# Nanobody substitutions against a DUF5659 domain-containing protein

The target was a DUF5659 domain-containing protein from Desulfuromonadia.

Target sequence: MKTFETESIDLAAFLTAAGNPPTVYLKPNASRALFEFTETEELREAIVSYERGAALPAKKLLTTRSALYREASRVVREGGGR

Starting nanobody, numbered sequentially: EVQLVESGGGLVQAGGSLRLFCAASGFTVSDYTMAWLRQAPGKRREWVALIFTSGVPVYAKSVKDRFTISRDNAKNTVSLQMNSLKPEDTAIYFCAKRYTERGRTRWSWGQGTQVTVSS

Predicted complex (target, then binder):
């Protein structure tokens, strides 16, 4: 099983809006979330596209980012035993 | 007590349309990210579409512009409108609820509904 992981919510939001949703989980020994993606050719192409400044509709990108932020916050809160 | 019941599957000719429904009980659909997954014979379950609590939808590349996910908060249902169906869309379709357990997001899904697209 191949996975790609990032702490960057900006990259994660771009990949999600491009059709690659992540698993979100608590980074061990940290109070921050990690975004895990199945590593496919489509995902690799999306990562390259992001690095080259690809455009996406702004509202879709920003609302996707907000949704992931909410999920990440919940994961940190629940994983922290609160 | 949490239940997801899919319906609306069936046999349809290629190019046709079908609408799937997911009735949820034991929780409010607008409080969770909801999704449709599918599993074709001999293949792994794959993601099709999801809708965030905000109402923002996201689609797998293979179904973008053909499928539309929506939810009806008054009826506590999620639906999937499938247009321009292809034989490769043949699969069992599952409604899924996103949840968090032990610091990780996970999916819980129902029994599924069969969609068969003939040429």

All structures and effects on binding below were computed, so they are reasonable guesses rather than measurements.

## Trial 1: F52->M/R104->V/T105->F

In silico, the affinity of F52->M/R104->V/T105->F fell far below that of the starting design, which remained the parent. Originally, binder F52 lay against target T16, T64 and A67, binder R104 formed a salt bridge with target E36, and binder T105 hydrogen-bonded to the backbone of target V24. The variant could not be placed reliably, and no single substitution could be blamed.

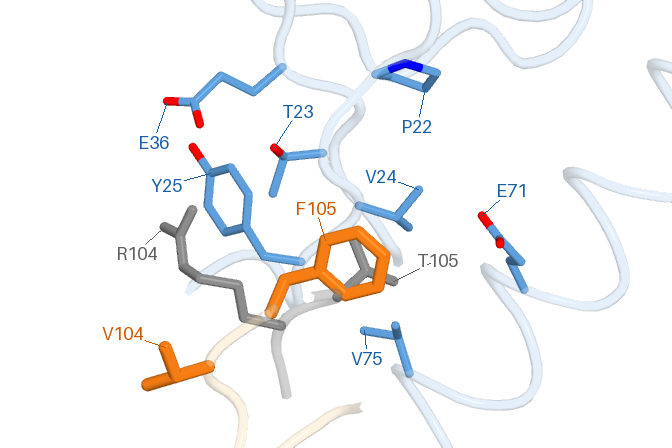
T105->F and R104->V overlaid on the parent's pose near target V24, Y25 and E36, with old side chains gray, new ones orange and target residues blue. Dashes in these pictures mark polar contacts in a single prediction; the text counts only contacts that most of the models share.

## Trial 2: R98->S

With R98->S, the interface was predicted to bind better, and this variant became the parent. In CDR3, arginine had formed a salt bridge with target E71 and a hydrogen bond to the backbone of target P22, whereas serine made no lasting contact. Binder F52 gained packing against target E71, but binder T53 and T105 lost contacts, so the contacts did not readily explain the gain.

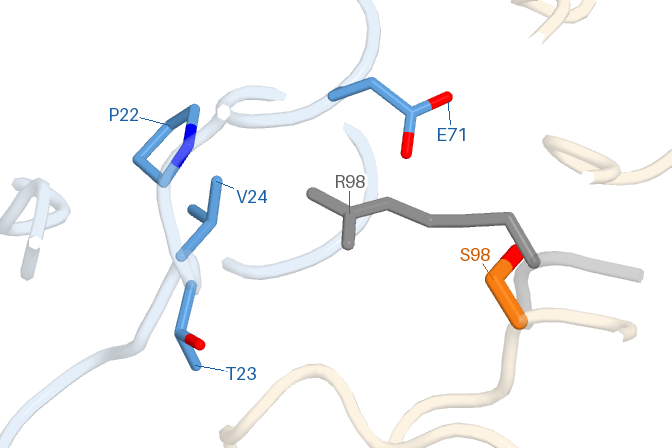
R98->S near target P22 and E71.

## Trial 3: G103->E

After G103->E, the modelled interface was plausibly less stable, and the parent was kept. Both residues paired backbone to backbone with target L26, and glutamate added packing there. The contacts left the decline unexplained, although this CDR3 position may favor glycine's backbone freedom.

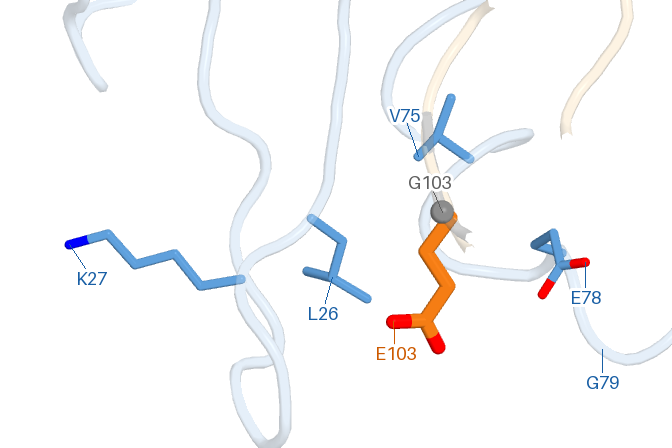
G103->E near target L26 and K27.

## Trial 4: L50->F

Carrying L50->F, the predicted complex appeared less stable than the parent, so leucine stayed. Either side chain at this CDR2 position rested on target P21, and framework W47 of the binder gained contact with target N20. The rigid ring perhaps fitted against the proline less comfortably than leucine.

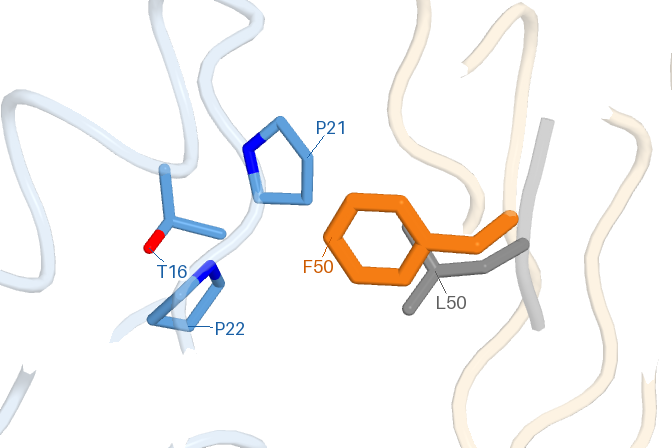
L50->F near target T16, P21 and P22.

## Trial 5: Y32->Q/T53->W/P57->L

The computed affinity of Y32->Q/T53->W/P57->L declined relative to the parent, which was retained. Binder position 32 only grazed target R74 in either form. Tryptophan replaced threonine's glancing contacts with packing on target R70 and R74 and a hydrogen bond to E71, while binder position 57 lost its backbone hydrogen bond to target K60. Added contact along the target helix therefore did not ensure a better design.

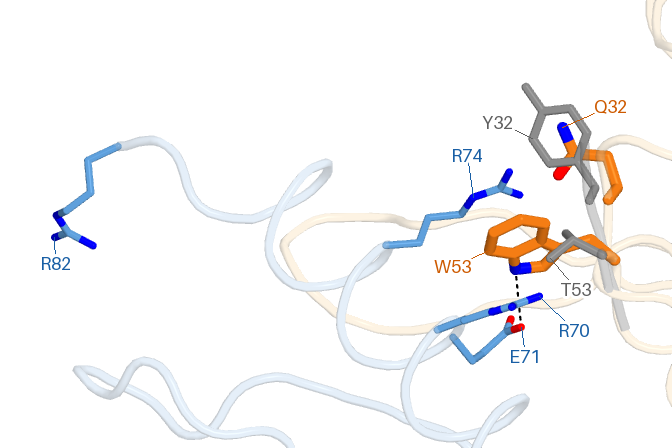
T53->W and Y32->Q near target R70, E71 and R74.

## Trial 6: T105->Q

The T105->Q variant was expected to bind better and became the parent, carrying S98 with it. Glutamine preserved the hydrogen bonds from CDR3 to the backbone of target V24 and added packing against that strand residue. Its longer side chain probably covered surface that threonine reached poorly.

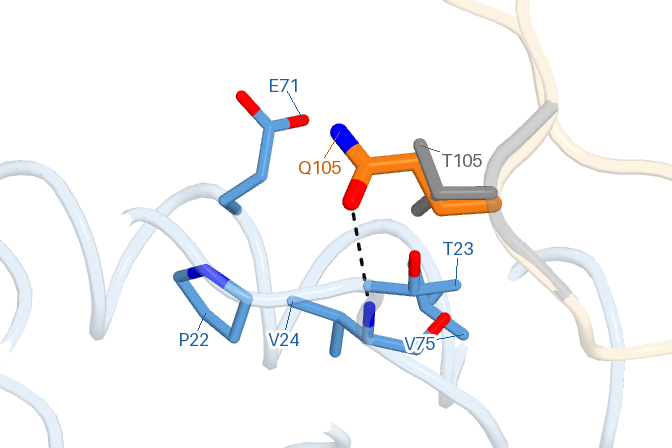
T105->Q near target V24, E71 and V75.

## Trial 7: P57->E

The computed interface after P57->E was plausibly as stable as before, and the substitution was not kept. In this parent, proline had no persistent target contact. Glutamate hydrogen-bonded through its backbone to target K60, and binder F52 reached target L68, without evident benefit.

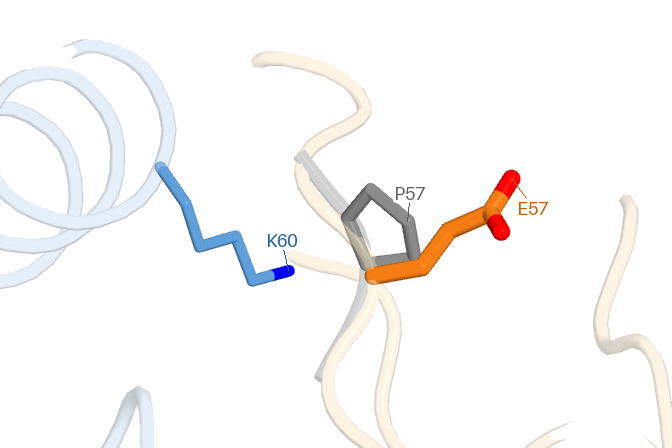
P57->E near target K60.

## Trial 8: D31->E

With D31->E, the modelled complex appeared about as stable as the parent, which stayed unchanged. Both CDR1 residues hydrogen-bonded to target R74 through their backbone, which may explain why side-chain length mattered little.

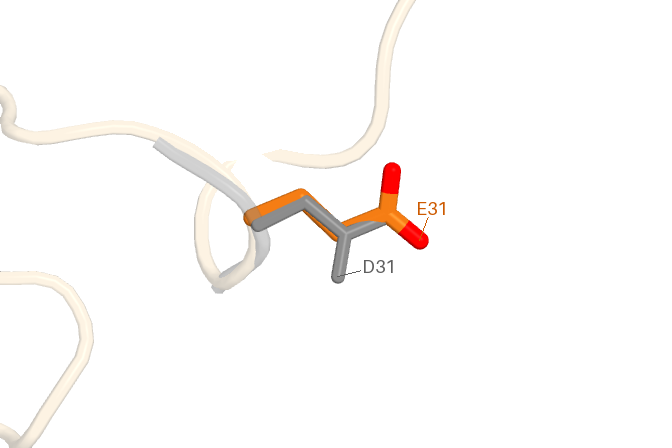
D31->E, with no target residue near enough to draw.

## Trial 9: T33->P/S98->R/Q105->L

In silico, T33->P/S98->R/Q105->L lowered affinity sharply, and the parent stood. Proline touched target E71 but lacked threonine's hydrogen bond to it. The restored arginine bonded to the backbone of target P22 without regaining its salt bridge, and leucine kept the backbone pairing with target V24. Elsewhere, binder L50 and R104 lost packing on target P21 and T23, respectively, suggesting that the combination disturbed the neighboring fit.

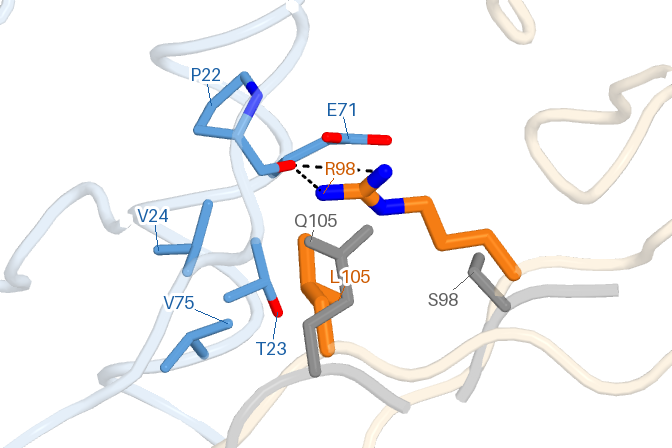
Q105->L and S98->R near target P22, V24 and E71.

## Trial 10: T33->R/F52->Y/P57->E

For T33->R/F52->Y/P57->E, the interface was predicted to bind better, and all three substitutions entered the parent. Binder R33 exchanged threonine's hydrogen bond to target E71 for packing, and reached the backbone of target P22, as binder R98 once had. Tyrosine kept phenylalanine's contacts with target T16 and A67 and added L68 and E71. The backbone of binder E57 bonded to target K60.

Since P57->E alone had been neutral, the gain plausibly involved position 33, position 52 or both, but their contributions were not separated.

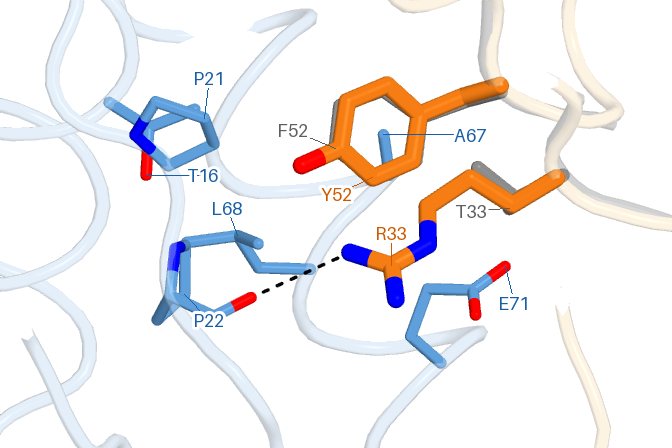
F52->Y and T33->R near target T16, P22, A67, L68 and E71.

## Trial 11: T100->I

Following T100->I, the predicted interface was about as stable as before, and threonine was retained. Both CDR3 residues lay against target V75 and E78. Isoleucine gave up the hydrogen bond to target E78 but added contact with target R74, possibly an even trade.

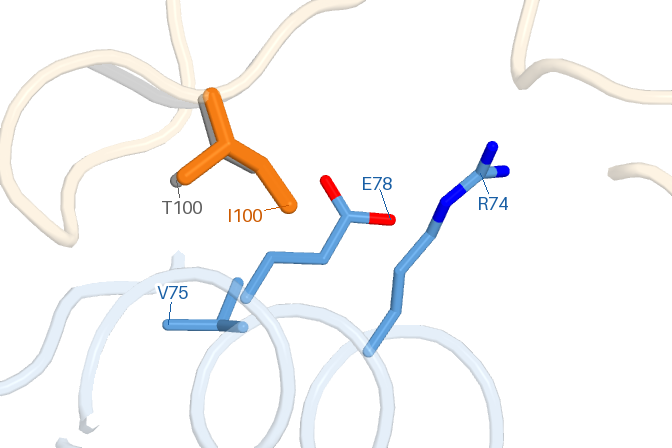
T100->I near target R74, V75 and E78.

## Trial 12: L50->E

Carrying L50->E, the modelled complex appeared far less stable than the parent and was set aside. Leucine had sat against target P21, whereas glutamate only skimmed target T16 and P21. Binder Y32 and Q105 also lost packing on target R74 and V75, respectively. Placing a charge against the nonpolar proline ring was probably costly, because a carboxylate needs water or polar partners.

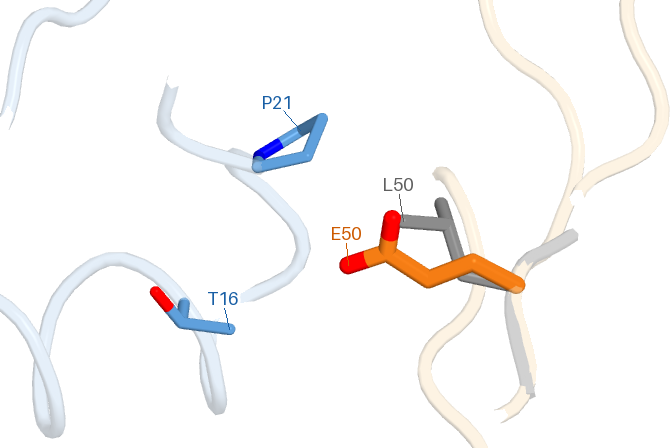
L50->E near target T16 and P21.

## Trial 13: Y52->V/V56->D/Q105->I

The computed affinity of Y52->V/V56->D/Q105->I dropped steeply, leaving the parent in place. No dependable binding arrangement emerged. The substitutions removed the aromatic ring at binder position 52, put a charge where valine had met target T63 and A67, and removed a glutamine that in this parent also hydrogen-bonded to target E71. Any of these could have contributed.

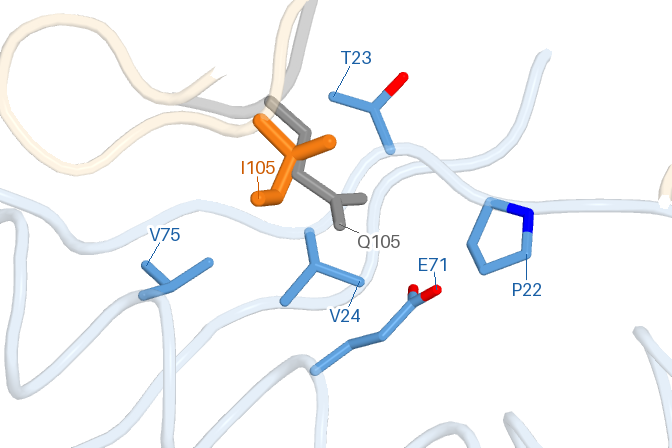
Q105->I near target V24, E71 and V75.

## Trial 14: V56->Y/T100->Y/R104->T

The V56->Y/T100->Y/R104->T variant was expected to bind far worse and was not carried forward. Its position on the target was uncertain, so only the old contacts offered clues. Tyrosines may have crowded the helical surface where binder V56 and T100 had fitted, and threonine could not reproduce arginine's salt bridge with target E36.

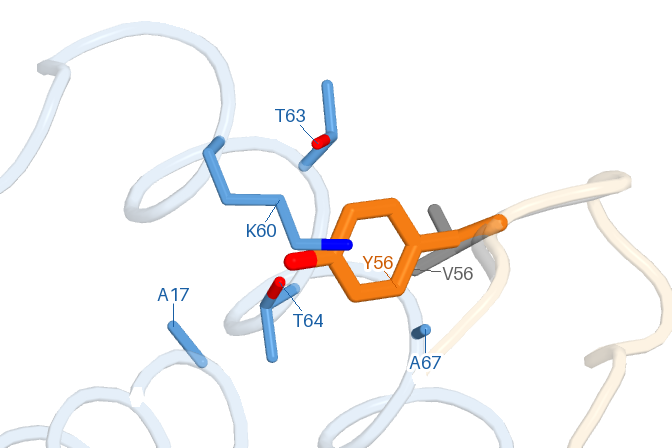
V56->Y overlaid on the parent's pose near target T63, T64 and A67.

## Trial 15: Y52->H/Y59->D/R104->S

After Y52->H/Y59->D/R104->S, the modelled interface was plausibly much less stable, and the parent was kept. The nanobody adopted a different pose. Its H52 met target F4, I47 and E51, and its S104 bonded to target D10 in place of arginine's pairing with target E36. Binder position 59, which had only brushed target G19, formed a salt bridge with target R52. These contacts more likely reflected loss of the original fit than a useful alternative site.

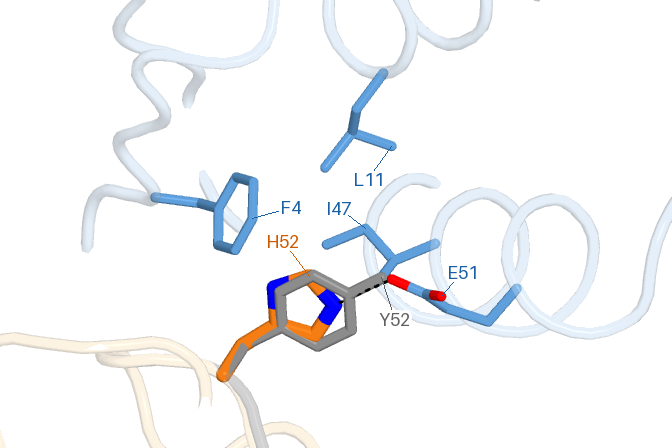
Y52->H near target F4, I47 and E51, with the parent overlaid on the new pose.

## Trial 16: L50->Y

With L50->Y, the predicted complex appeared far less stable than the parent, so leucine remained. Tyrosine still lay against target P21, and the contacts alone did not explain the loss. Together with phenylalanine and glutamate, it suggested a site that tolerated neither aromatic bulk nor polarity.

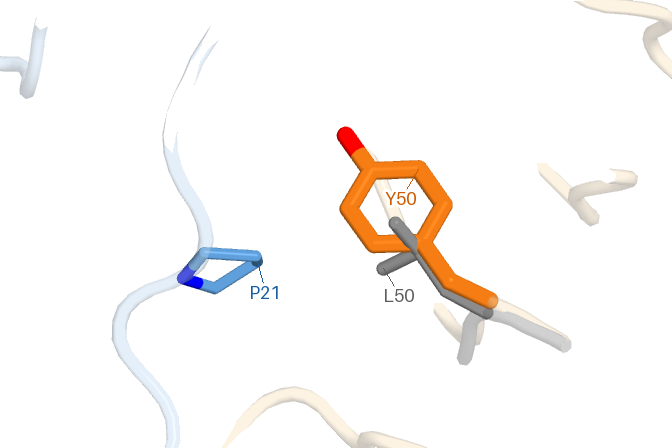
L50->Y near target P21.

## The design with T33->R/F52->Y/P57->E/R98->S/T105->Q

The best design came from trial 10 and was predicted to bind far better than the start, with a confidently modelled interface.

Final sequence: EVQLVESGGGLVQAGGSLRLFCAASGFTVSDYRMAWLRQAPGKRREWVALIYTSGVEVYAKSVKDRFTISRDNAKNTVSLQMNSLKPEDTAIYFCAKSYTERGRQRWSWGQGTQVTVSS

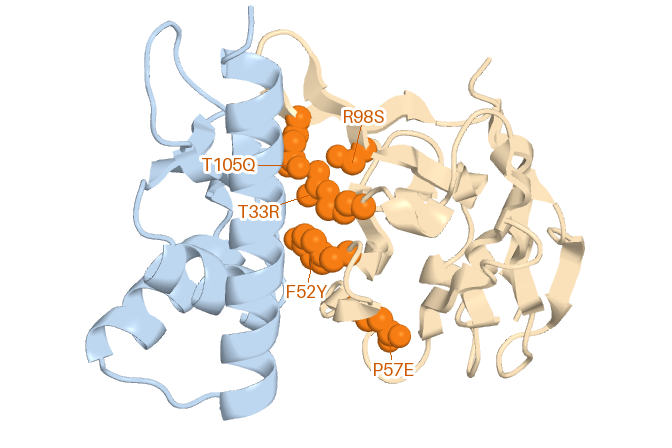
The whole final complex, with the target pale blue, the binder pale orange and side chains differing from the start as orange spheres.

## What the predictions favored

Along the target's helical face, the predictions favored a binder with aromatic Y52 against target T16, A67, L68 and E71, and compact, nonpolar V56 against target T63 and A67. Binder R33 linked target E71 to the loop at P22. These preferences rested on combined substitutions. The clearest single-position preference was for aliphatic L50 on target P21, a residue also covered by binder W47 and V58.

In CDR3, the favored binder had small S98, flexible G103 paired with target L26, and long, polar Q105 spanning target V24, E71 and V75. Positively charged R104 faced target E36, and every variant lacking it fared far worse, although it was never changed alone. Binder positions 31, 57 and 100 tolerated the single substitutions tried.

The predictions argued against aromatic or acidic residues at binder position 50, glutamate at 103 and arginine at 98, and against replacing several of the interface residues at 52, 56, 104 and 105 at once.